A glutamate on a β-strand, with leucine and phenylalanine side chains nearby and charged loops around it, marks this site on an Ig-like domain-containing protein from the fish group Ovalentaria. The binder is a helical miniprotein of 76 residues. All structures and binding effects described here are inferred by computation, not observed in experiments.

Target sequence, possibly one domain of the protein: MYRRLFVVASLLSSYMGGSSAQDQPVHVLAFAGGDVILPCSFHISDKEDFPTVEWSKEGLKPDVVFLYRDGCEAYEMKNPVFEYRTSLIMKELKDGNISLRISNVQVPDTGKYQCLIFQKNVARKVTTVELFVVGRFITG

Starting binder sequence: MTAREKLEEAIQDQAQIMRENMYKWDDTKAALDKEKKKKNGDKKKIKKYKAKLKTYSKAYAQAKKEQRRLKKQLKQ

Folding the sequences together gives this model.
């Protein structure tokens, strides 16, 4: 049996190909009750199989907020808070748009999200998005 | 730790097991496919990769089943 933290760190280290583009976090502001897009895109190399796309939120348990694998969304790993509130724009996936749409955002959705893609045995952390959700009644 | 918090932590533990075995399966599948394309591919490596794929699939399925059970308990 191996340590979970060690294995995760090893996998992330192995999958980080380029260093310069990976450390440009995106900041997104949203108002509670609205919908938001967390941007993420990647360069498609030609006639590829549909990639595995994972969106996760740091600190969430379980931390997966969206998983696309084998041509469809995989629900079993998804945190129930996001079960019916996240999607990709499927027709744009081939164009490299793997941005996450979160519907009906709430203040607890605030946090750091990570976009990861796995294609042709290469996993890359594409971007980190920091979402801040403002409560509508707080701003009065 | 409350009973609810223990269940939530166990649910995350199973989710992590699922993720780890899913990516191990993907990596091993890619290695298997690469070895099978070789003109003089190593039959011993191919057999080893196939055995690993089965192991990872089984671990994934077991964790998925356990996570479903835990989620049912949390729902009450």
């Amino acid at each position: 049996m191996y340590r979970r933290l060690f294995v995760v760190a090893s996998l992330l280290s192995s999958y980080m190909g380029g260093s310069s583009a990976q450390d440009q976090p995106v900041h997104v502001l949203a108002f509670a009750g609205g919908d938001v897009i967390l941007p993420c895109s990647f360069h498609i190399s030609d006639k590829e199989d549909f990639p595995t796309v994972e969106w996760s939120k740091e600190g969430l348990k379980p931390d997966v907020v969206f998983l696309y694998r084998d041509g469809c969304e995989a629900y079993e790993m998804k945190n129930p808070v996001f079960e019916y509130r996240t999607s990709l724009i499927m027709k744009e996936l081939k164009d490299g748009n793997i941005s996450l749409r979160i519907s009906n955002v709430q203040v607890p959705d605030t946090g750091k999200y990570q976009c990861l893609i796995f294609q042709k045995n290469v996993a890359r952390k594409v971007t980190t998005v920091e979402l801040f959700v403002v409560g509508r009644f707080i701003t009065g | 730790m409350t009973a609810r918090e223990k269940l939530e932590e166990a649910i995350q533990d199973q989710a992590q097991i699922m993720r780890e075995n899913m990516y191990k399966w993907d990596d091993t599948k890619a290695a298997l496919d690469k070895e099978k394309k070789k003109k003089n591919g190593d039959k011993k490596k191919i057999k080893k990769y196939k055995a690993k794929l089965k192991t990872y699939s089984k671990a994934y399925a077991q964790a998925k089943k356990e996570q479903r059970r835990l989620k049912k308990q949390l729902k009450q």

The binder's first helix makes most of the contacts, running from the target's K61 and P62, past that glutamate, E54, to R69 and F118. Its second helix reaches target E76. Each step edits the working design, the best so far, and is compared with it.

Step 1 makes Q67I and K71Q on the second helix, where Q67 grazes target E76 and K71 has no steady partner. The variant ranks lower. It cannot be placed on the target with confidence, which such sparse original contacts do not explain.

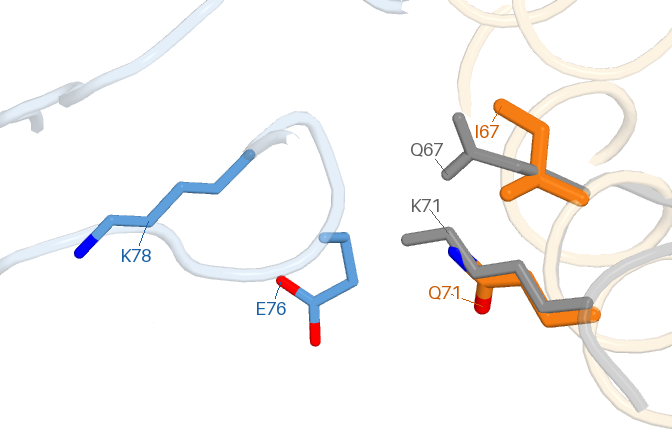
Q67I and K71Q, overlaid on the earlier pose near target E76 and K78, with old side chains in gray, new ones in orange and target residues in blue. These views use one predicted model apiece and draw its polar contacts as dashes; a bond that most other predictions lack is treated as absent in the text.

Step 2 tries Q12I. The binder's Q12 lies against target K61 and P62 and hydrogen-bonds to the backbone of D63. The ranking is essentially unchanged, so the working design stands. The pose shifts and isoleucine touches only P62, suggesting that the hydrogen bond is dispensable.

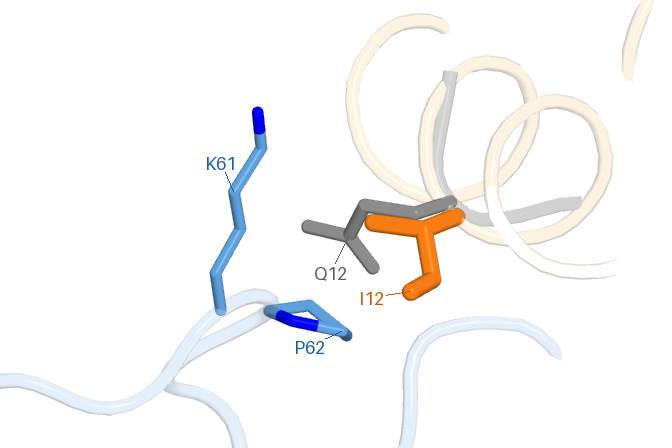
Q12I beside target K61 and P62, with the old binder overlaid on the new pose.

Step 3 replaces the same glutamine, with its contacts to target K61, P62 and D63, through Q12A. This is a better predicted binder and becomes the working design. Alanine still rests on both K61 and P62. A small side chain that favors helices probably lets the binder sit against this loop more comfortably than glutamine or isoleucine does.

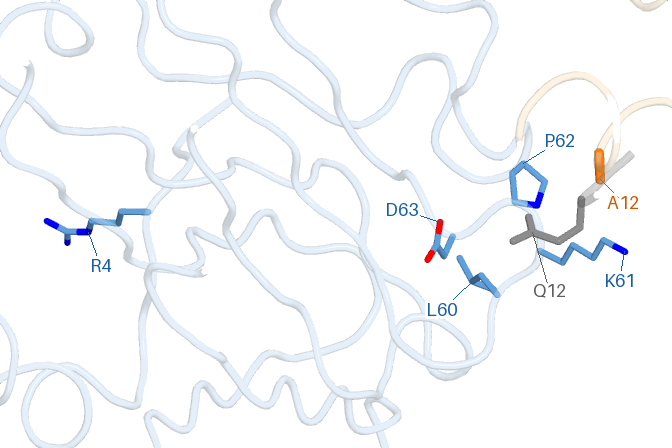
Q12A with target R4, L60, K61, P62 and D63.

Step 4 combines A12Q with D27F. A12 rests on target K61 and P62, while D27 has no regular contact. The modelled interface deteriorates sharply. Glutamine touches the same loop residues, and phenylalanine meets target N121. Undoing the alanine probably accounts for some of the loss, and D27F may add to it.

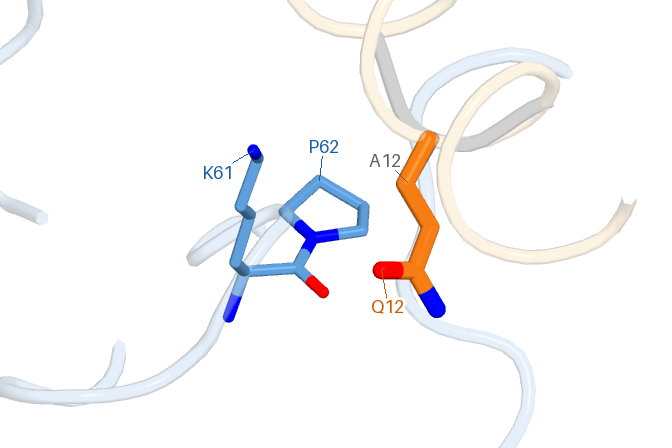
A12Q beside target K61 and P62, with the old binder overlaid on the new pose.

Step 5 introduces R19M and D26Q. The binder's R19 forms a salt bridge with target E54 and leans on M77, and D26 pairs with target R69. The result is far inferior by the score, and no reliable pose emerges. Both replacements are neutral, so lost charge pairing is a plausible cause, though either edit could be responsible.

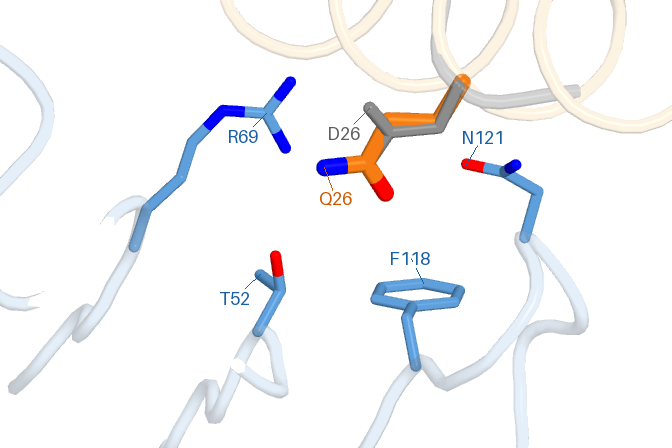
D26Q, overlaid on the earlier pose, with target T52, R69, F118 and N121.

In step 6 the edits are E9Q and Y23L. E9 makes a salt bridge to target K61, and Y23 lies against target E54 and hydrogen-bonds to it. This design ranks much lower, with its placement uncertain. Glutamine lacks the charge and leucine cannot donate a side-chain hydrogen bond, so either loss may matter.

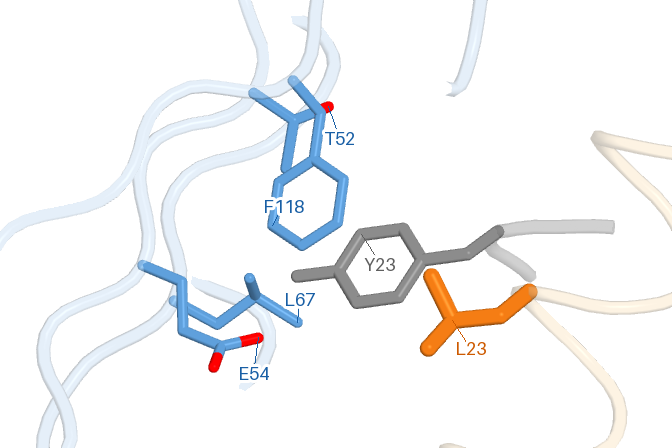
Y23L with target T52, E54, L67 and F118.

Step 7 pairs A15S, at an alanine nestled against target P62 and M77, with D26G, at the partner of target R69. It yields a far poorer predicted binder with no dependable pose. Serine may be too polar for that nonpolar niche, while glycine drops the salt bridge and tends to loosen a helix.

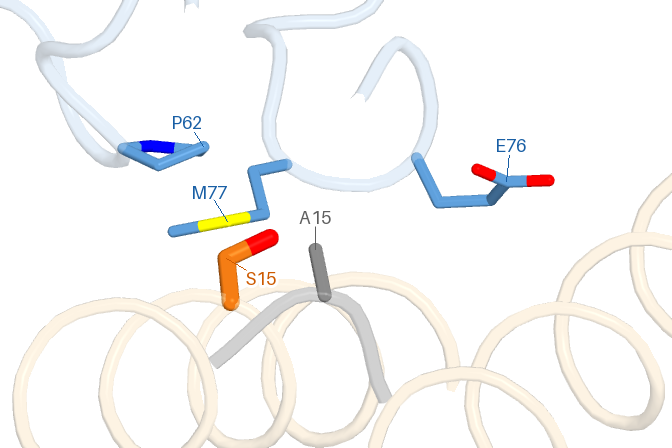
A15S with target P62, E76 and M77.

Step 8 tests D26Y and K64M. D26 is paired with target R69, and the binder's K64 both lies against target E76 and forms a salt bridge with it. The score holds about level, and the working design is kept. Tyrosine hydrogen-bonds to target T52 and rests on F118, while methionine stays against E76. Binder Q16 also gains contacts with P62 and the D63 backbone, and R19 settles against E54. Together these gains may offset the lost salt bridges.

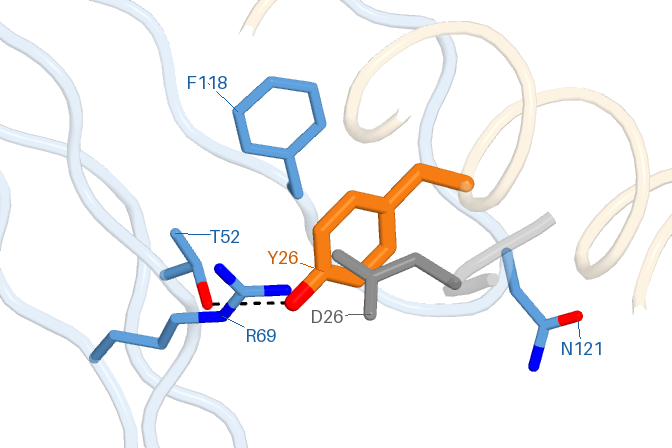
D26Y with target T52, R69, F118 and N121.

Step 9 brings Y23H and D33N. Y23 touches and hydrogen-bonds to target E54, whereas D33 has no consistent partner. The modelled interface improves greatly, and both edits enter the working design. Histidine keeps the bond to E54 and also engages target R124, through packing and hydrogen bonds that include a backbone one. N33 brushes target K120 and N121, Q16 bonds to the D63 backbone, and R19 closes against E54 and D63. The compact polar ring seems well sized to link E54 and R124, although this step cannot separate the two edits.

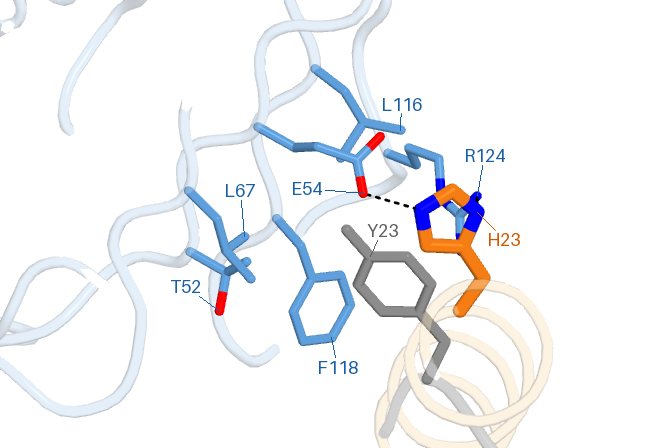
Y23H with target T52, E54, L67, L116, F118 and R124.

Step 10 makes R19H and K71I. R19 now forms salt bridges with target E54 and D63 and touches V64 and M77, while K71 only skims E76. The variant ranks far lower. Histidine hydrogen-bonds to E54 but leaves D63, and I71 finds no steady partner. The binder's E9 and A12 also lose hold of target K61 and P62. Being shorter and mostly neutral, histidine probably cannot serve both acids as arginine does.

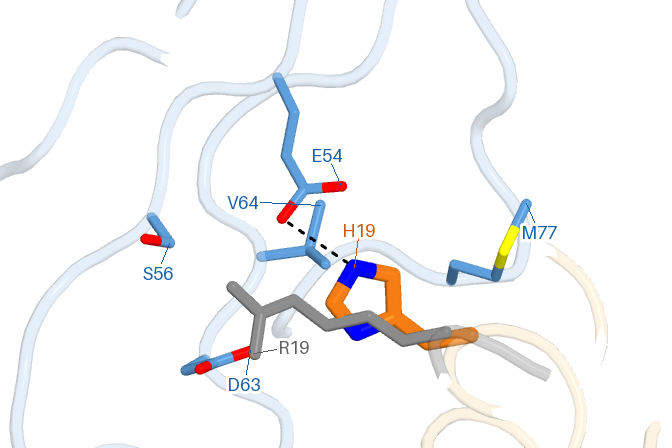
R19H with target E54, S56, D63, V64 and M77.

Step 11 applies A30Y and K34Q. A30 touches target F118, and K34 has no lasting contact. The design is superior by the score, so both edits are carried forward. Tyrosine spreads across F118, N121, V122 and A123, while Q34 just reaches N121. Binder N33 now hydrogen-bonds to N121 and the K120 backbone. The ring likely covers surface that alanine left exposed, but K34Q may share the credit.

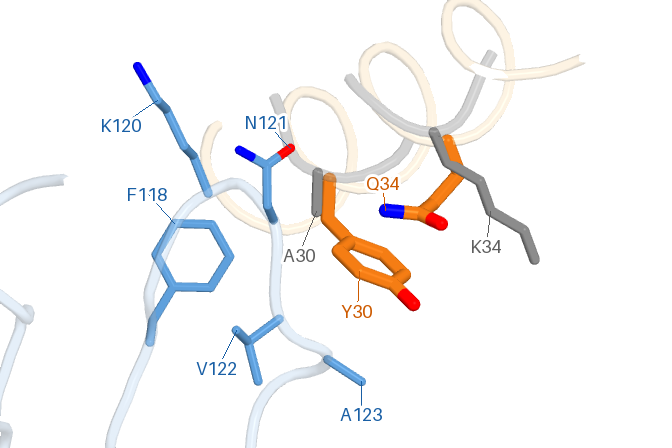
A30Y and K34Q with target F118, K120, N121, V122 and A123.

Step 12 joins R19E with H23Y. R19 pairs with target E54 and D63, hydrogen-bonds to S56 and touches V64, and H23 links E54 to R124. A much poorer predicted binder results, without a trustworthy pose. Glutamate would face like charges at E54 and D63, and the return to tyrosine may give up the R124 contacts.

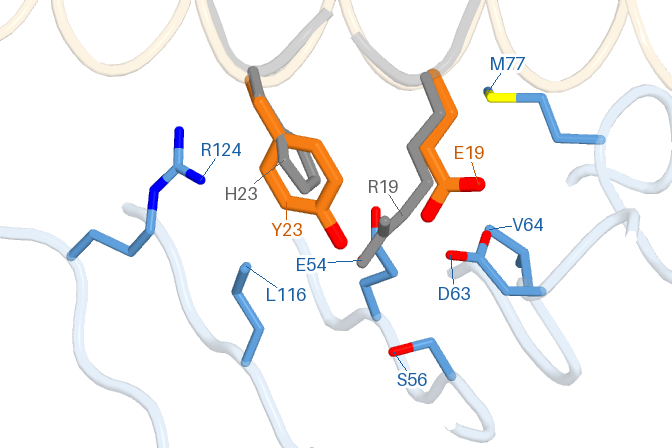
R19E and H23Y, overlaid on the earlier pose, with target E54, S56, D63, V64, M77, L116 and R124.

Step 13 tries R19Y and W25R. R19 holds target E54, S56, D63 and V64, and W25 lightly touches target R69. The modelled interface deteriorates badly. Tyrosine hydrogen-bonds to E54 and lies on V64 and M77 but forms no salt bridges, while R25 puts a positive charge beside R69. The contacts from binder A12 to P62 and from Q16 to the D63 side chain disappear. Lost attraction and new repulsion may both contribute.

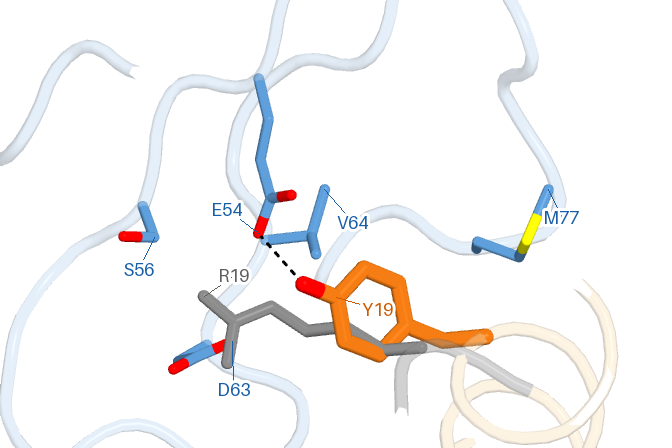
R19Y with target E54, S56, D63, V64 and M77.

Step 14 makes D26F and K64Y. D26 pairs with target R69 and touches F118, and K64 pairs with target E76. This combination ranks much lower. Phenylalanine lies against target F118, Q119 and R124, Y64 hydrogen-bonds to target D70, and H23 gains contact with F118. However, the links from binder E9 to K61, Q16 to D63 and R19 to S56 are lost. Step 8 tolerated removing the same salt bridges from an earlier design, so the trouble may be that these particular rings disturb the helix's seating.

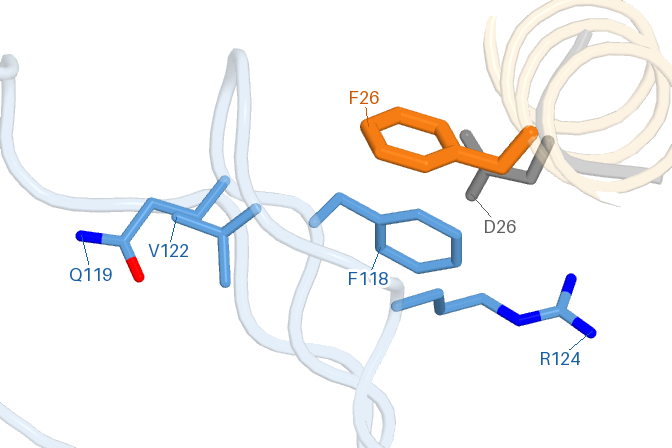
D26F with target F118, Q119, V122 and R124, the old binder overlaid on the new pose.

Step 15 is the single edit H23Q, at the histidine that bonds to target E54 and R124 and rests against R124. It proves far inferior by the score. Glutamine preserves the hydrogen bonds but not the packing on R124, and binder A12 slips off target P62. Hydrogen bonding alone therefore seems insufficient here, and the shape of histidine's small, flat ring probably matters too.

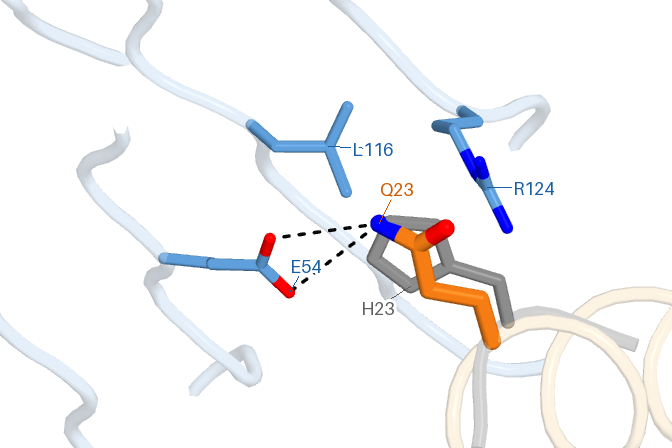
H23Q with target E54, L116 and R124.

Step 16 combines H23P with K29E. H23 links target E54 and R124, while K29 grazes target K120. The variant is a far poorer predicted binder. Proline hardly reaches R124 and loses E54. E29 rests on K120 and R19 picks up M77, but E9 and A12 part from target K61 and P62. Proline cannot donate a hydrogen bond and tends to kink helices, making it the likelier cause.

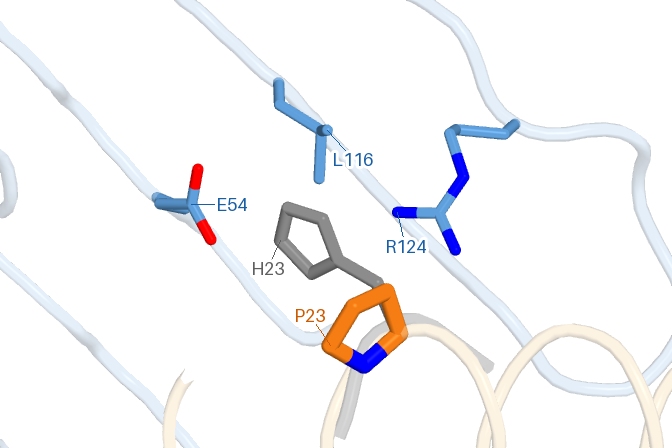
H23P with target E54, L116 and R124.

The best design overall comes from step 11 and carries Q12A, Y23H, A30Y, D33N and K34Q. It ranks far higher than the start, and its interface is predicted with confidence.

Final binder sequence: MTAREKLEEAIADQAQIMRENMHKWDDTKYALNQEKKKKNGDKKKIKKYKAKLKTYSKAYAQAKKEQRRLKKQLKQ

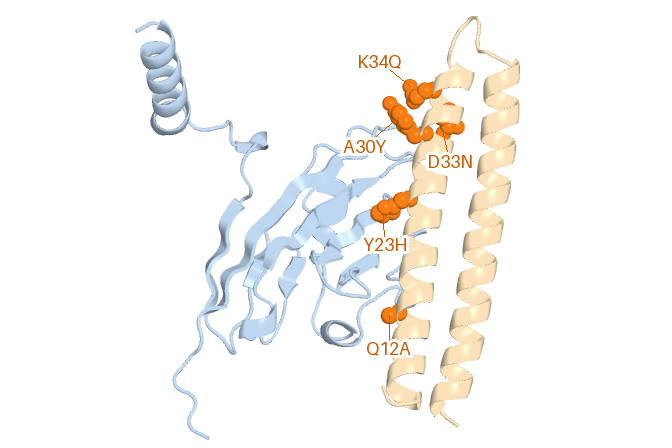
The final complex, with the target in pale blue, the binder in pale orange and side chains that differ from the start as orange spheres.

For this target, the predictions favor a helix with a polar center: arginine at binder position 19 to pair with target E54 and D63, and histidine at 23 to link E54 with R124. Single edits support histidine over glutamine at 23, and alanine over glutamine or isoleucine at 12, against target K61 and P62. The case for arginine rests on paired edits, as does that for tyrosine at 30 over target F118 and the adjoining loop, with asparagine at 33 beside it.

Around this center, the favored design keeps A15, M18, M22 and Y60 against target M77, and Q16 bonded to D63. It also matches charges: binder E9 and D13 with target K61, D26 with R69, D27 with R124, and K64 with E76. The pairs at 26 and 64 appear replaceable in at least one combination, though without gain. The predictions argue against losing or reversing the charge at 19, enlarging 12, placing a positive charge beside target R69, or putting glycine or proline within the contacting helix.